The target is a YlbF family regulator from unclassified Spirochaetota.

Target sequence: MEKYEFIVEKARELARMIENNEITVRYRESVEKMKHDAVAQRLLAELVRIGGELNNISGTDAEMTTGKAELEMLKNEFDNNIIVKDHILAQKEYLDMIKMVQERIKNPEM

Starting nanobody, numbered sequentially along the chain: DVQLVESGGGLVQPGGSLRLSCAASESILDLILMAWYRQGPGEQRELVAVIFSEEIPYYADSVKGRFTISRDNAKNMVYLLMSNLRPEDTAVYYCNRLLYGPWGQGTQVTVSS

Here is the predicted structure of the unmutated complex.
């Protein structure tokens, strides 16, 4: 039996607590909503297509400027989509929780 | 602003696997769309895969089912796991943001017998 097995078991308990937390559940639900929302998925596919084409272009300054403007307009539509906005917020809260847990492990303040 | 450093390339036999890594100099949380591109000898740079947040990937048809993109926002890392490699996958691979940004030096992948 490994000397640190008890510590690993406590880490697993912490992982379960994180997985069951409402912040984590909300984040996972937001991912599923993104995957199944036709509008959000269409906007994402368009961003991928146009963004890929723009990064491959070595054309004139005018063509580059027009492509950037089109990409920015599409990004604004994507960012304003309610499903996308909810996902971005849920991800931020989730990552903030993970960061705080990591900081406490590194610097126990108690 | 953000510097991106690719690594993990090498020489591999057909059918083999490699895992590419992309280390960012700063937080990539605000870089919602991250991507891998590749450029073969005498070819134009082409999009290989895109990842939105940590969960939603997109793939070029030529690599779908063989490549897996992932990212770890807490560690500022983006990955590309390449499986069942073919000679046509030989290229310099680049990590970049989809919404326009500077290119790194890339990492060479060579698939040869």
């Amino acid at each position: 039996m490994e000397k640190y097995e008890f510590i690993v078991e406590k880490a697993r308990e912490l992982a379960r607590m994180i997985e069951n937390n409402e912040i984590t559940v909300r984040y996972r639900e937001s991912v599923e909503k993104m995957k199944h929302d036709a509008v959000a998925q269409r906007l994402l596919a368009e961003l991928v297509r146009i963004g890929g084409e723009l990064n491959n272009i070595s054309g004139t300054d005018a063509e580059m400027t027009t492509g950037k403007a089109e990409l920015e307009m599409l990004k604004n539509e994507f960012d304003n989509n309610i499903i996308v906005k909810d996902h971005i917020l849920a991800q931020k809260e989730y990552l903030d929780m993970i960061k705080m847990v990591q900081e406490r492990i590194k610097n126990p303040e108690m | 602003d953000v510097q991106l450093v690719e690594s993990g390339g090498g020489l591999v036999q057909p059918g083999g696997s490699l895992r590419l890594s992309c280390a960012a100099s700063e937080s990539i949380l605000d870089l919602i769309l991250m991507a891998w591109y590749r450029q073969g000898p005498g070819e134009q740079r082409e999009l290989v895969a895109v990842i939105f947040s940590e969960e939603i990937p997109y793939y070029a048809d030529s690599v779908k089912g063989r490549f897996t993109i992932s990212r770890d926002n807490a560690k500022n890392m983006v990955y590309l796991l390449m499986s069942n490699l073919r000679p046509e996958d030989t290229a310099v691979y680049y990590c970049n943001r989809l919404l326009y940004g500077p290119w790194g030096q890339g990492t060479q992948v060579t698939v040869s017998s």

All structures and binding effects here come from computation rather than measurement.

Is L29W/P57T predicted to hold the target more firmly than the starting nanobody does?

Result: Yes, more firmly. In CDR1, L29 lies against target L95, and the larger tryptophan also reaches target K92, plausibly covering more nonpolar surface. CDR2 position 57 makes no lasting contact either way. Binder Y37 gains a hydrogen bond to the backbone of target G51, and binder F52 trades target L44 for V84 and I88. This candidate becomes the incumbent, with both mutations carried forward.

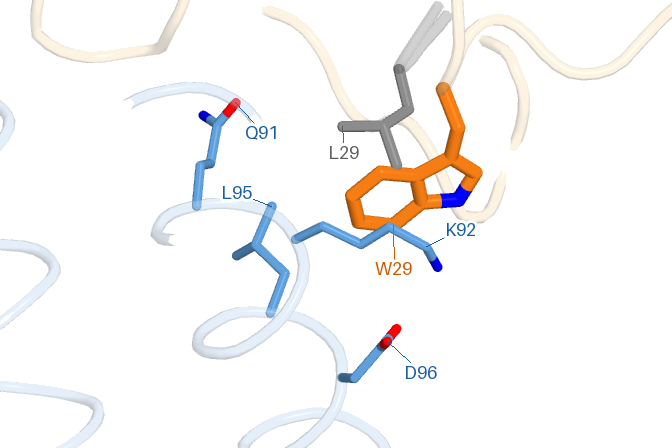
L29W near target K92 and L95, with the old side chain gray, the new one orange and target residues blue. These views use one predicted model apiece and draw its polar contacts as dashes; the text counts only contacts that most of the models share.

If L98I/Y100F goes into the binder, is the modelled complex more or less stable?

Result: Less stable. In CDR3, L98 meets target L47, V48 and G51, but isoleucine, which branches closer to the backbone, misses L47. F100 keeps target M64 and adds K68, while binder Y37 loses its new hydrogen bond. A poorer fit at 98 may contribute. The incumbent stays.

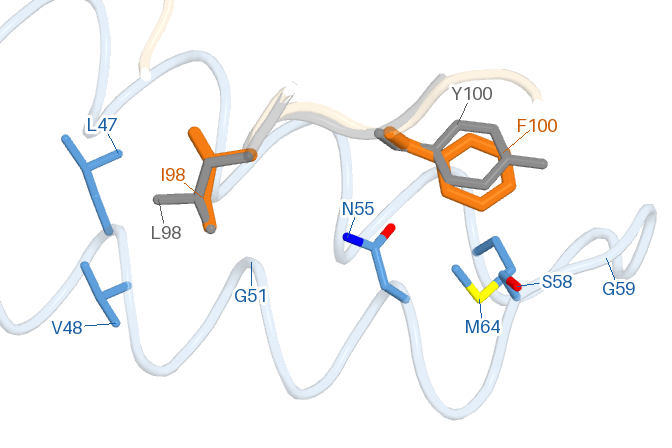
L98I/Y100F with target L47, V48, G51 and M64.

Is I28L/F52L expected to tighten or loosen the grip on the target?

Result: Tighten it. Position 28 in CDR1 has no stable contact before or after. In CDR2, leucine at 52 keeps the ring's contacts with target M34, F78, H87 and I88, giving up V84. CDR1 gains contacts with target F78, D79 and I88, so the smaller side chain may let that loop settle closer. Both mutations enter the incumbent.

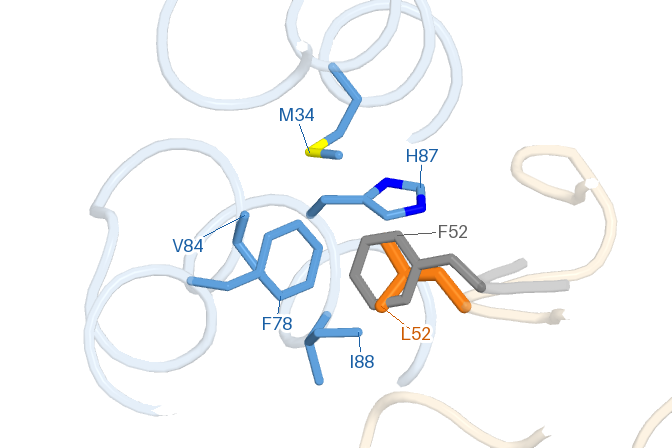
F52L among target M34, F78, V84, H87 and I88.

Does I32V/S53R/I56P/L98V leave the target bound more firmly in the model than the incumbent does?

Result: No, far less firmly, and the binder cannot be placed reliably. In the incumbent, S53 hydrogen-bonds to target H87, I56 touches target M34, K35 and H87, I32 meets target D79, and L98 meets target L47. Arginine could crowd H87, proline could distort CDR2, and the valines have less reach, but these effects cannot be separated.

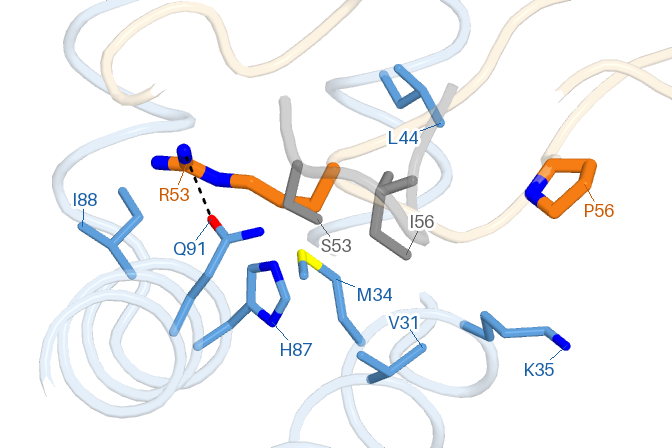
S53R and I56P near target M34, K35 and H87.

With E54G/E55G, is the complex predicted to be more or less stable?

Result: Much less stable, with no dependable binding position. In CDR2, E54 only grazes target Q91, and E55 rests against target V31. Adjacent glycines remove those side chains and may make the loop too flexible. The incumbent stands.

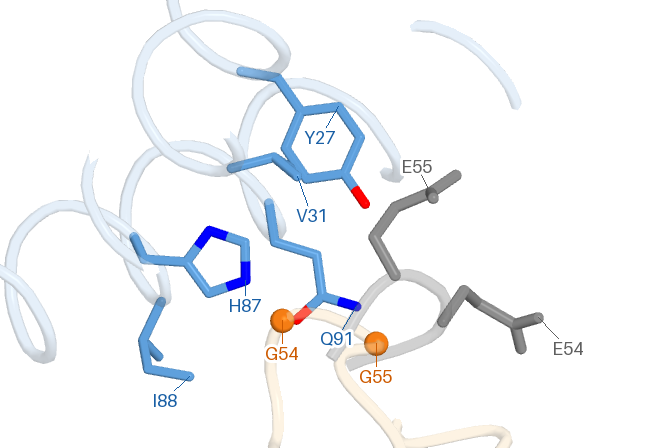
E54G/E55G laid onto the earlier design's pose, near target V31 and Q91.

Would L31D/L33Y/Y58L/L98M tighten or loosen the predicted grip?

Result: Loosen it greatly. D31 loses leucine's faint contact with target K75, and M98 loses target L47. Y33 trades target L44 for L47 and K75, while L58 adds target L44 and A45 to V48. Those gains come with binder W29 and L52 both leaving target I88, which suggests a less favorable overall seating. Nothing is kept.

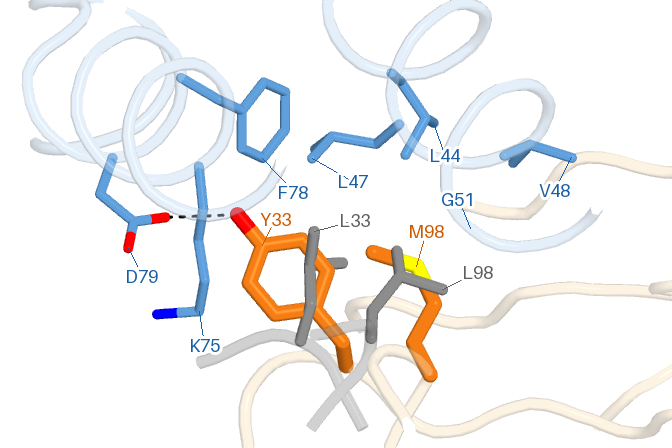
L33Y and L98M near target L44, L47, K75 and F78.

Compared with the incumbent, is W29V/E55Q/Y58E/L98Y expected to bind more firmly?

Result: Yes, more firmly. Y98 keeps leucine's contact with target L47, hydrogen-bonds to that residue's backbone and reaches target K75, a good use for a ring tipped with a hydroxyl. Q55 stays against target V31 and adds a hydrogen bond to target K35. V29 keeps target K92 and swaps I88 for L95, while E58 adds target L44 to V48, probably through its nonpolar stem. The backbone of binder L52 also bonds to target Q91.

The new hydrogen bonds may explain the gain, though no mutation is tested alone. All four join the incumbent.

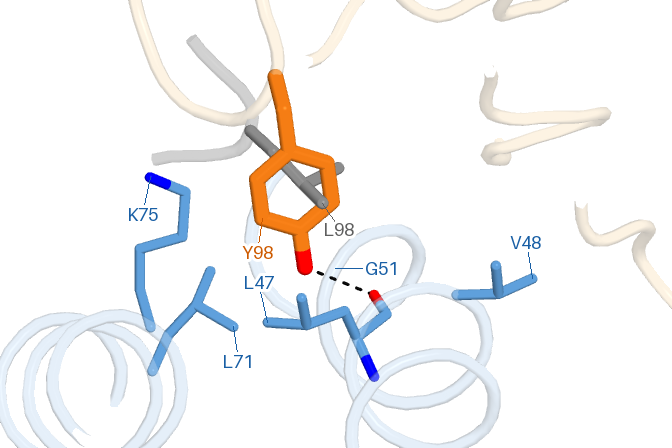
L98Y beside target L47, V48, G51, L71 and K75.

If the binder takes E58D/Y59R, does the modelled complex become more or less stable?

Result: It is about equally stable. The shorter aspartate still meets target L44 and V48, and arginine skims V48 just as tyrosine does. This end of CDR2 appears to have some latitude. The incumbent is retained.

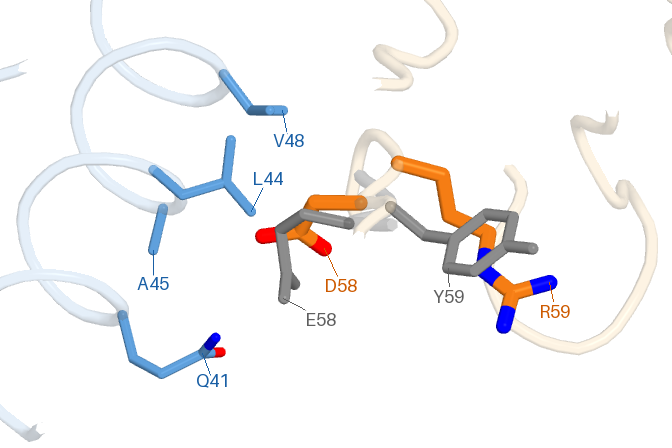
E58D/Y59R near target L44, A45 and V48.

Is V29F/Y100T predicted to tighten or loosen the grip?

Result: Loosen it sharply. F29 meets target K92 and L95, as valine does, and position 100 has no lasting partner either way. However, the hydrogen bonds from binder L52 to target Q91 and from binder Q55 to target K35 disappear. Bulk at 29 is not a sufficient explanation, since tryptophan is accommodated there earlier.

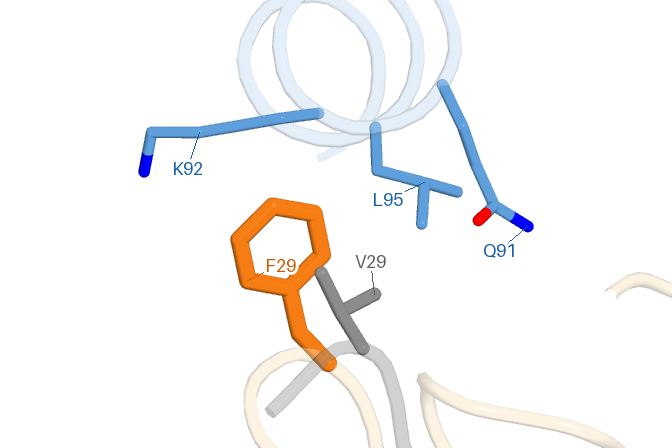
V29F beside target Q91, K92 and L95.

Does the model have S53N/Y98R holding the target more firmly than the incumbent?

Result: No, far less firmly, and no convincing arrangement emerges. The mutations replace the hydrogen-bond partners of target H87 and the target L47 backbone. Arginine also puts a positive charge where tyrosine meets target L47 and K75, probably an unwelcoming setting.

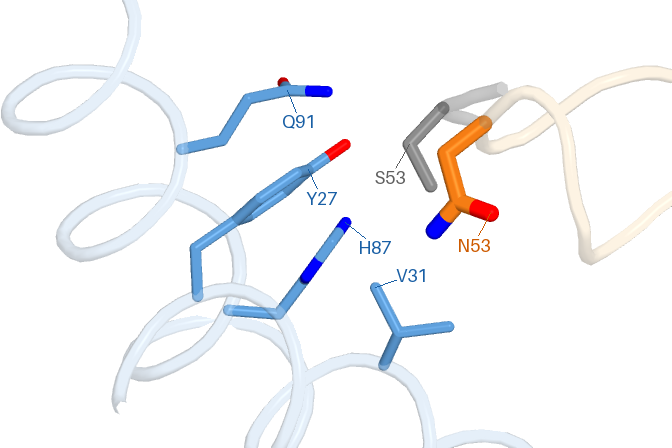
S53N near target Y27, V31, H87 and Q91.

Would E54N/L99F make the computed complex more or less stable?

Result: Much less stable, leaving the binder's placement uncertain. In CDR3, L99 fits against target L71 and K75, where a rigid ring may be too large. E54 only brushes target Q91, so any cost of replacing it may involve loop shape or charge.

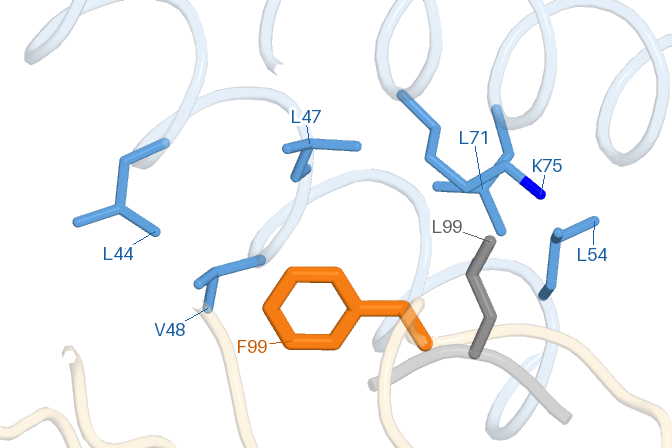
L99F near target L47, L71 and K75.

Should I32N/L52F/Y59L/Y100F tighten or loosen the grip, according to the model?

Result: Loosen it substantially. Polar N32 retains only a trace of isoleucine's contact with target I88. F52 adds target M34, F78 and V84 but loses the backbone hydrogen bond to target Q91. L59 drops a marginal contact with target V48, and F100, like tyrosine, has no regular partner. Touching more residues need not mean a better fit.

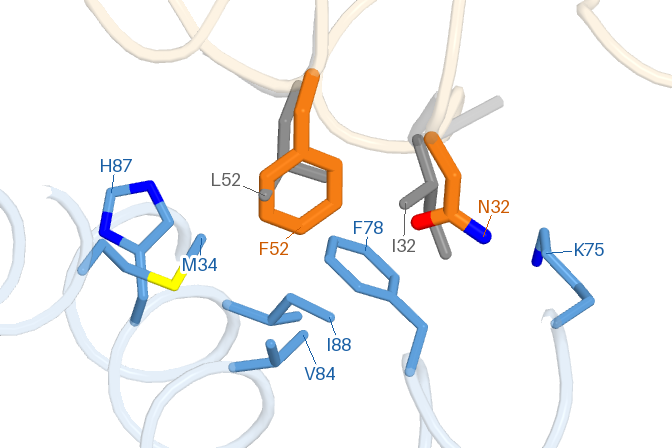
L52F and I32N near target M34, F78, H87 and I88.

Is the target predicted to be bound more firmly with L52A/Y98L than with the incumbent?

Result: No, far less firmly. A52 meets target L44 and F78 instead of H87 and I88, and its backbone bond to target Q91 is gone. L98 still touches target L47 but has no hydroxyl to bond with and misses target K75. Either loss could matter.

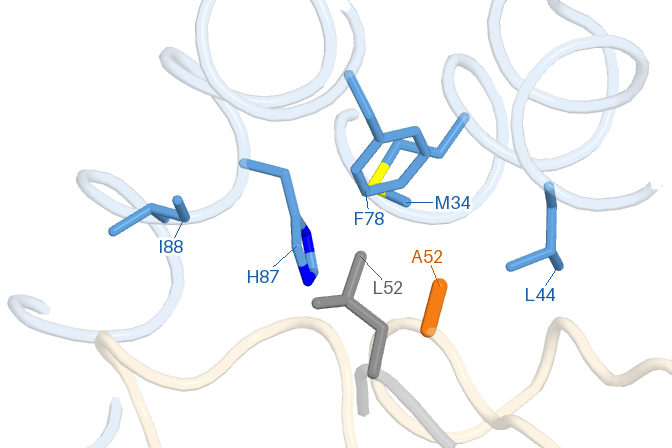
L52A among target M34, L44, F78, H87 and I88.

If S53N/Q55W goes in, is the complex expected to be more or less stable?

Result: Much less stable. N53 still hydrogen-bonds to target H87 but lacks serine's close fit against it. W55 keeps target V31 and forfeits the bond to target K35. Binder L52 also loses target I88 and Q91, suggesting that the larger side chains displace CDR2.

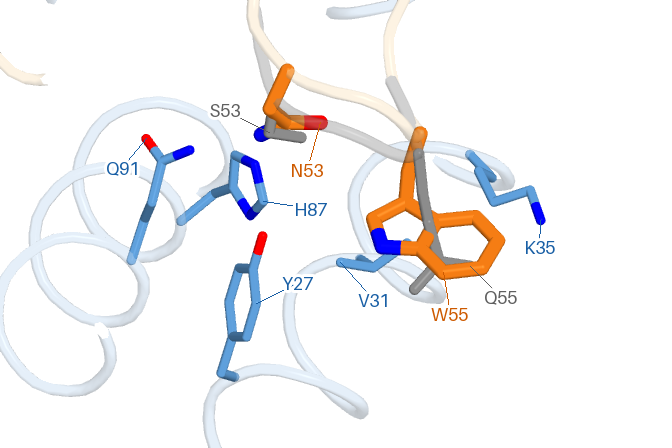
S53N/Q55W near target V31, K35 and H87.

Does E54G/I56L tighten or loosen the modelled grip?

Result: It loosens it severely, with no trustworthy placement. I56 nestles against target M34 and H87, and leucine's different branching may fit poorly. Glycine also removes E54's light touch on target Q91. Every candidate that replaces E54 loses a reliable pose, though each carries another mutation too.

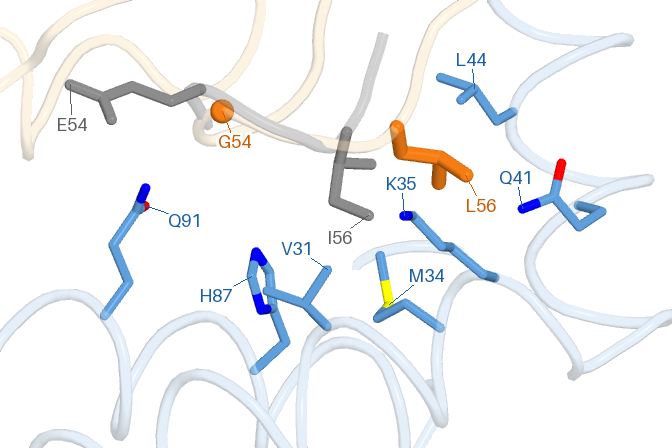
E54G/I56L near target M34, H87 and Q91.

Is E58H/Y100L computed to hold the target more firmly than the incumbent?

Result: No, far less firmly. H58 keeps target V48 but loses L44, while L100 finds target L71, which tyrosine does not engage. The CDR2 hydrogen bonds to target Q91 and K35 both vanish. The local contacts alone do not explain so large a drop.

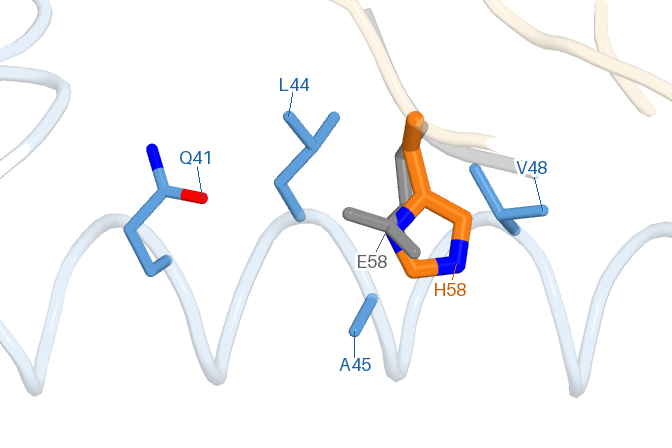
E58H near target Q41, L44, A45 and V48.

With I32L/L33R in the binder, is the predicted complex more or less stable?

Result: Much less stable. R33 forms a salt bridge with target D79, where leucine only skims target L47 and K75. But L32 merely grazes target I88, which isoleucine sits against, and binder L52 loses I88 too. Binder V29 also leaves target K92. The salt bridge apparently cannot make up for the lost packing, and the incumbent stays.

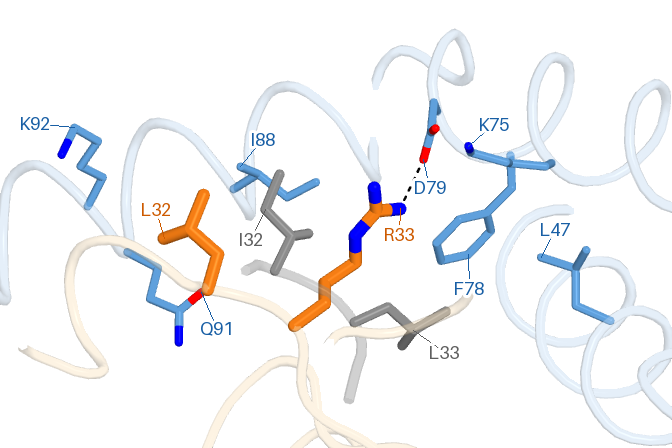
I32L/L33R near target K75, D79, I88 and K92.

The best design overall carries I28L/L29V/F52L/E55Q/P57T/Y58E/L98Y. It is predicted to bind far better than the starting nanobody, with a confidently modelled interface.

Final sequence: DVQLVESGGGLVQPGGSLRLSCAASESLVDLILMAWYRQGPGEQRELVAVILSEQITEYADSVKGRFTISRDNAKNMVYLLMSNLRPEDTAVYYCNRYLYGPWGQGTQVTVSS

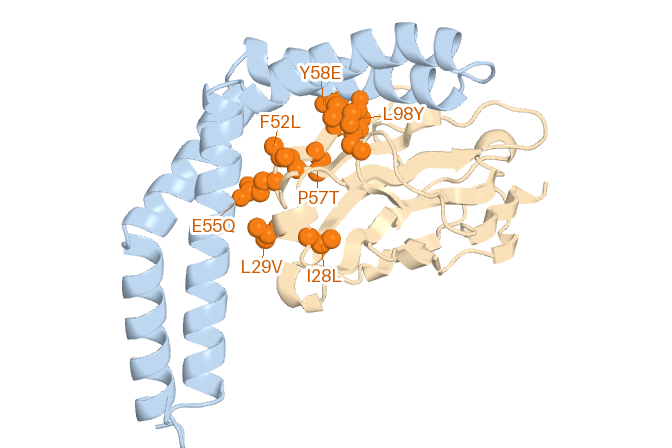
The whole final complex, with the target pale blue, the binder pale orange and side chains that differ from the start as orange spheres.

On this helical site, the predictions favor moderately sized nonpolar side chains supported by well-placed hydrogen bonds. Binder V29 covers target K92 and L95, I32 and L52 share target I88, I56 meets target M34 and H87, and L99 meets target L71 and K75. Binder V50 and an acidic residue at 58 lie against target L44 and V48.

For hydrogen bonding, they favor a small serine at binder 53 for target H87, glutamine at 55 for target K35, tyrosine at 98 for the target L47 backbone, and a backbone at 52 positioned to reach target Q91.

Because the mutations come in groups, the cautions are inferences. The predictions argue against glycine or proline at binder 54 to 56, replacing E54, enlarging 53 or 99, shrinking 52 to alanine, and gaining a new contact at the expense of the packing around target I88.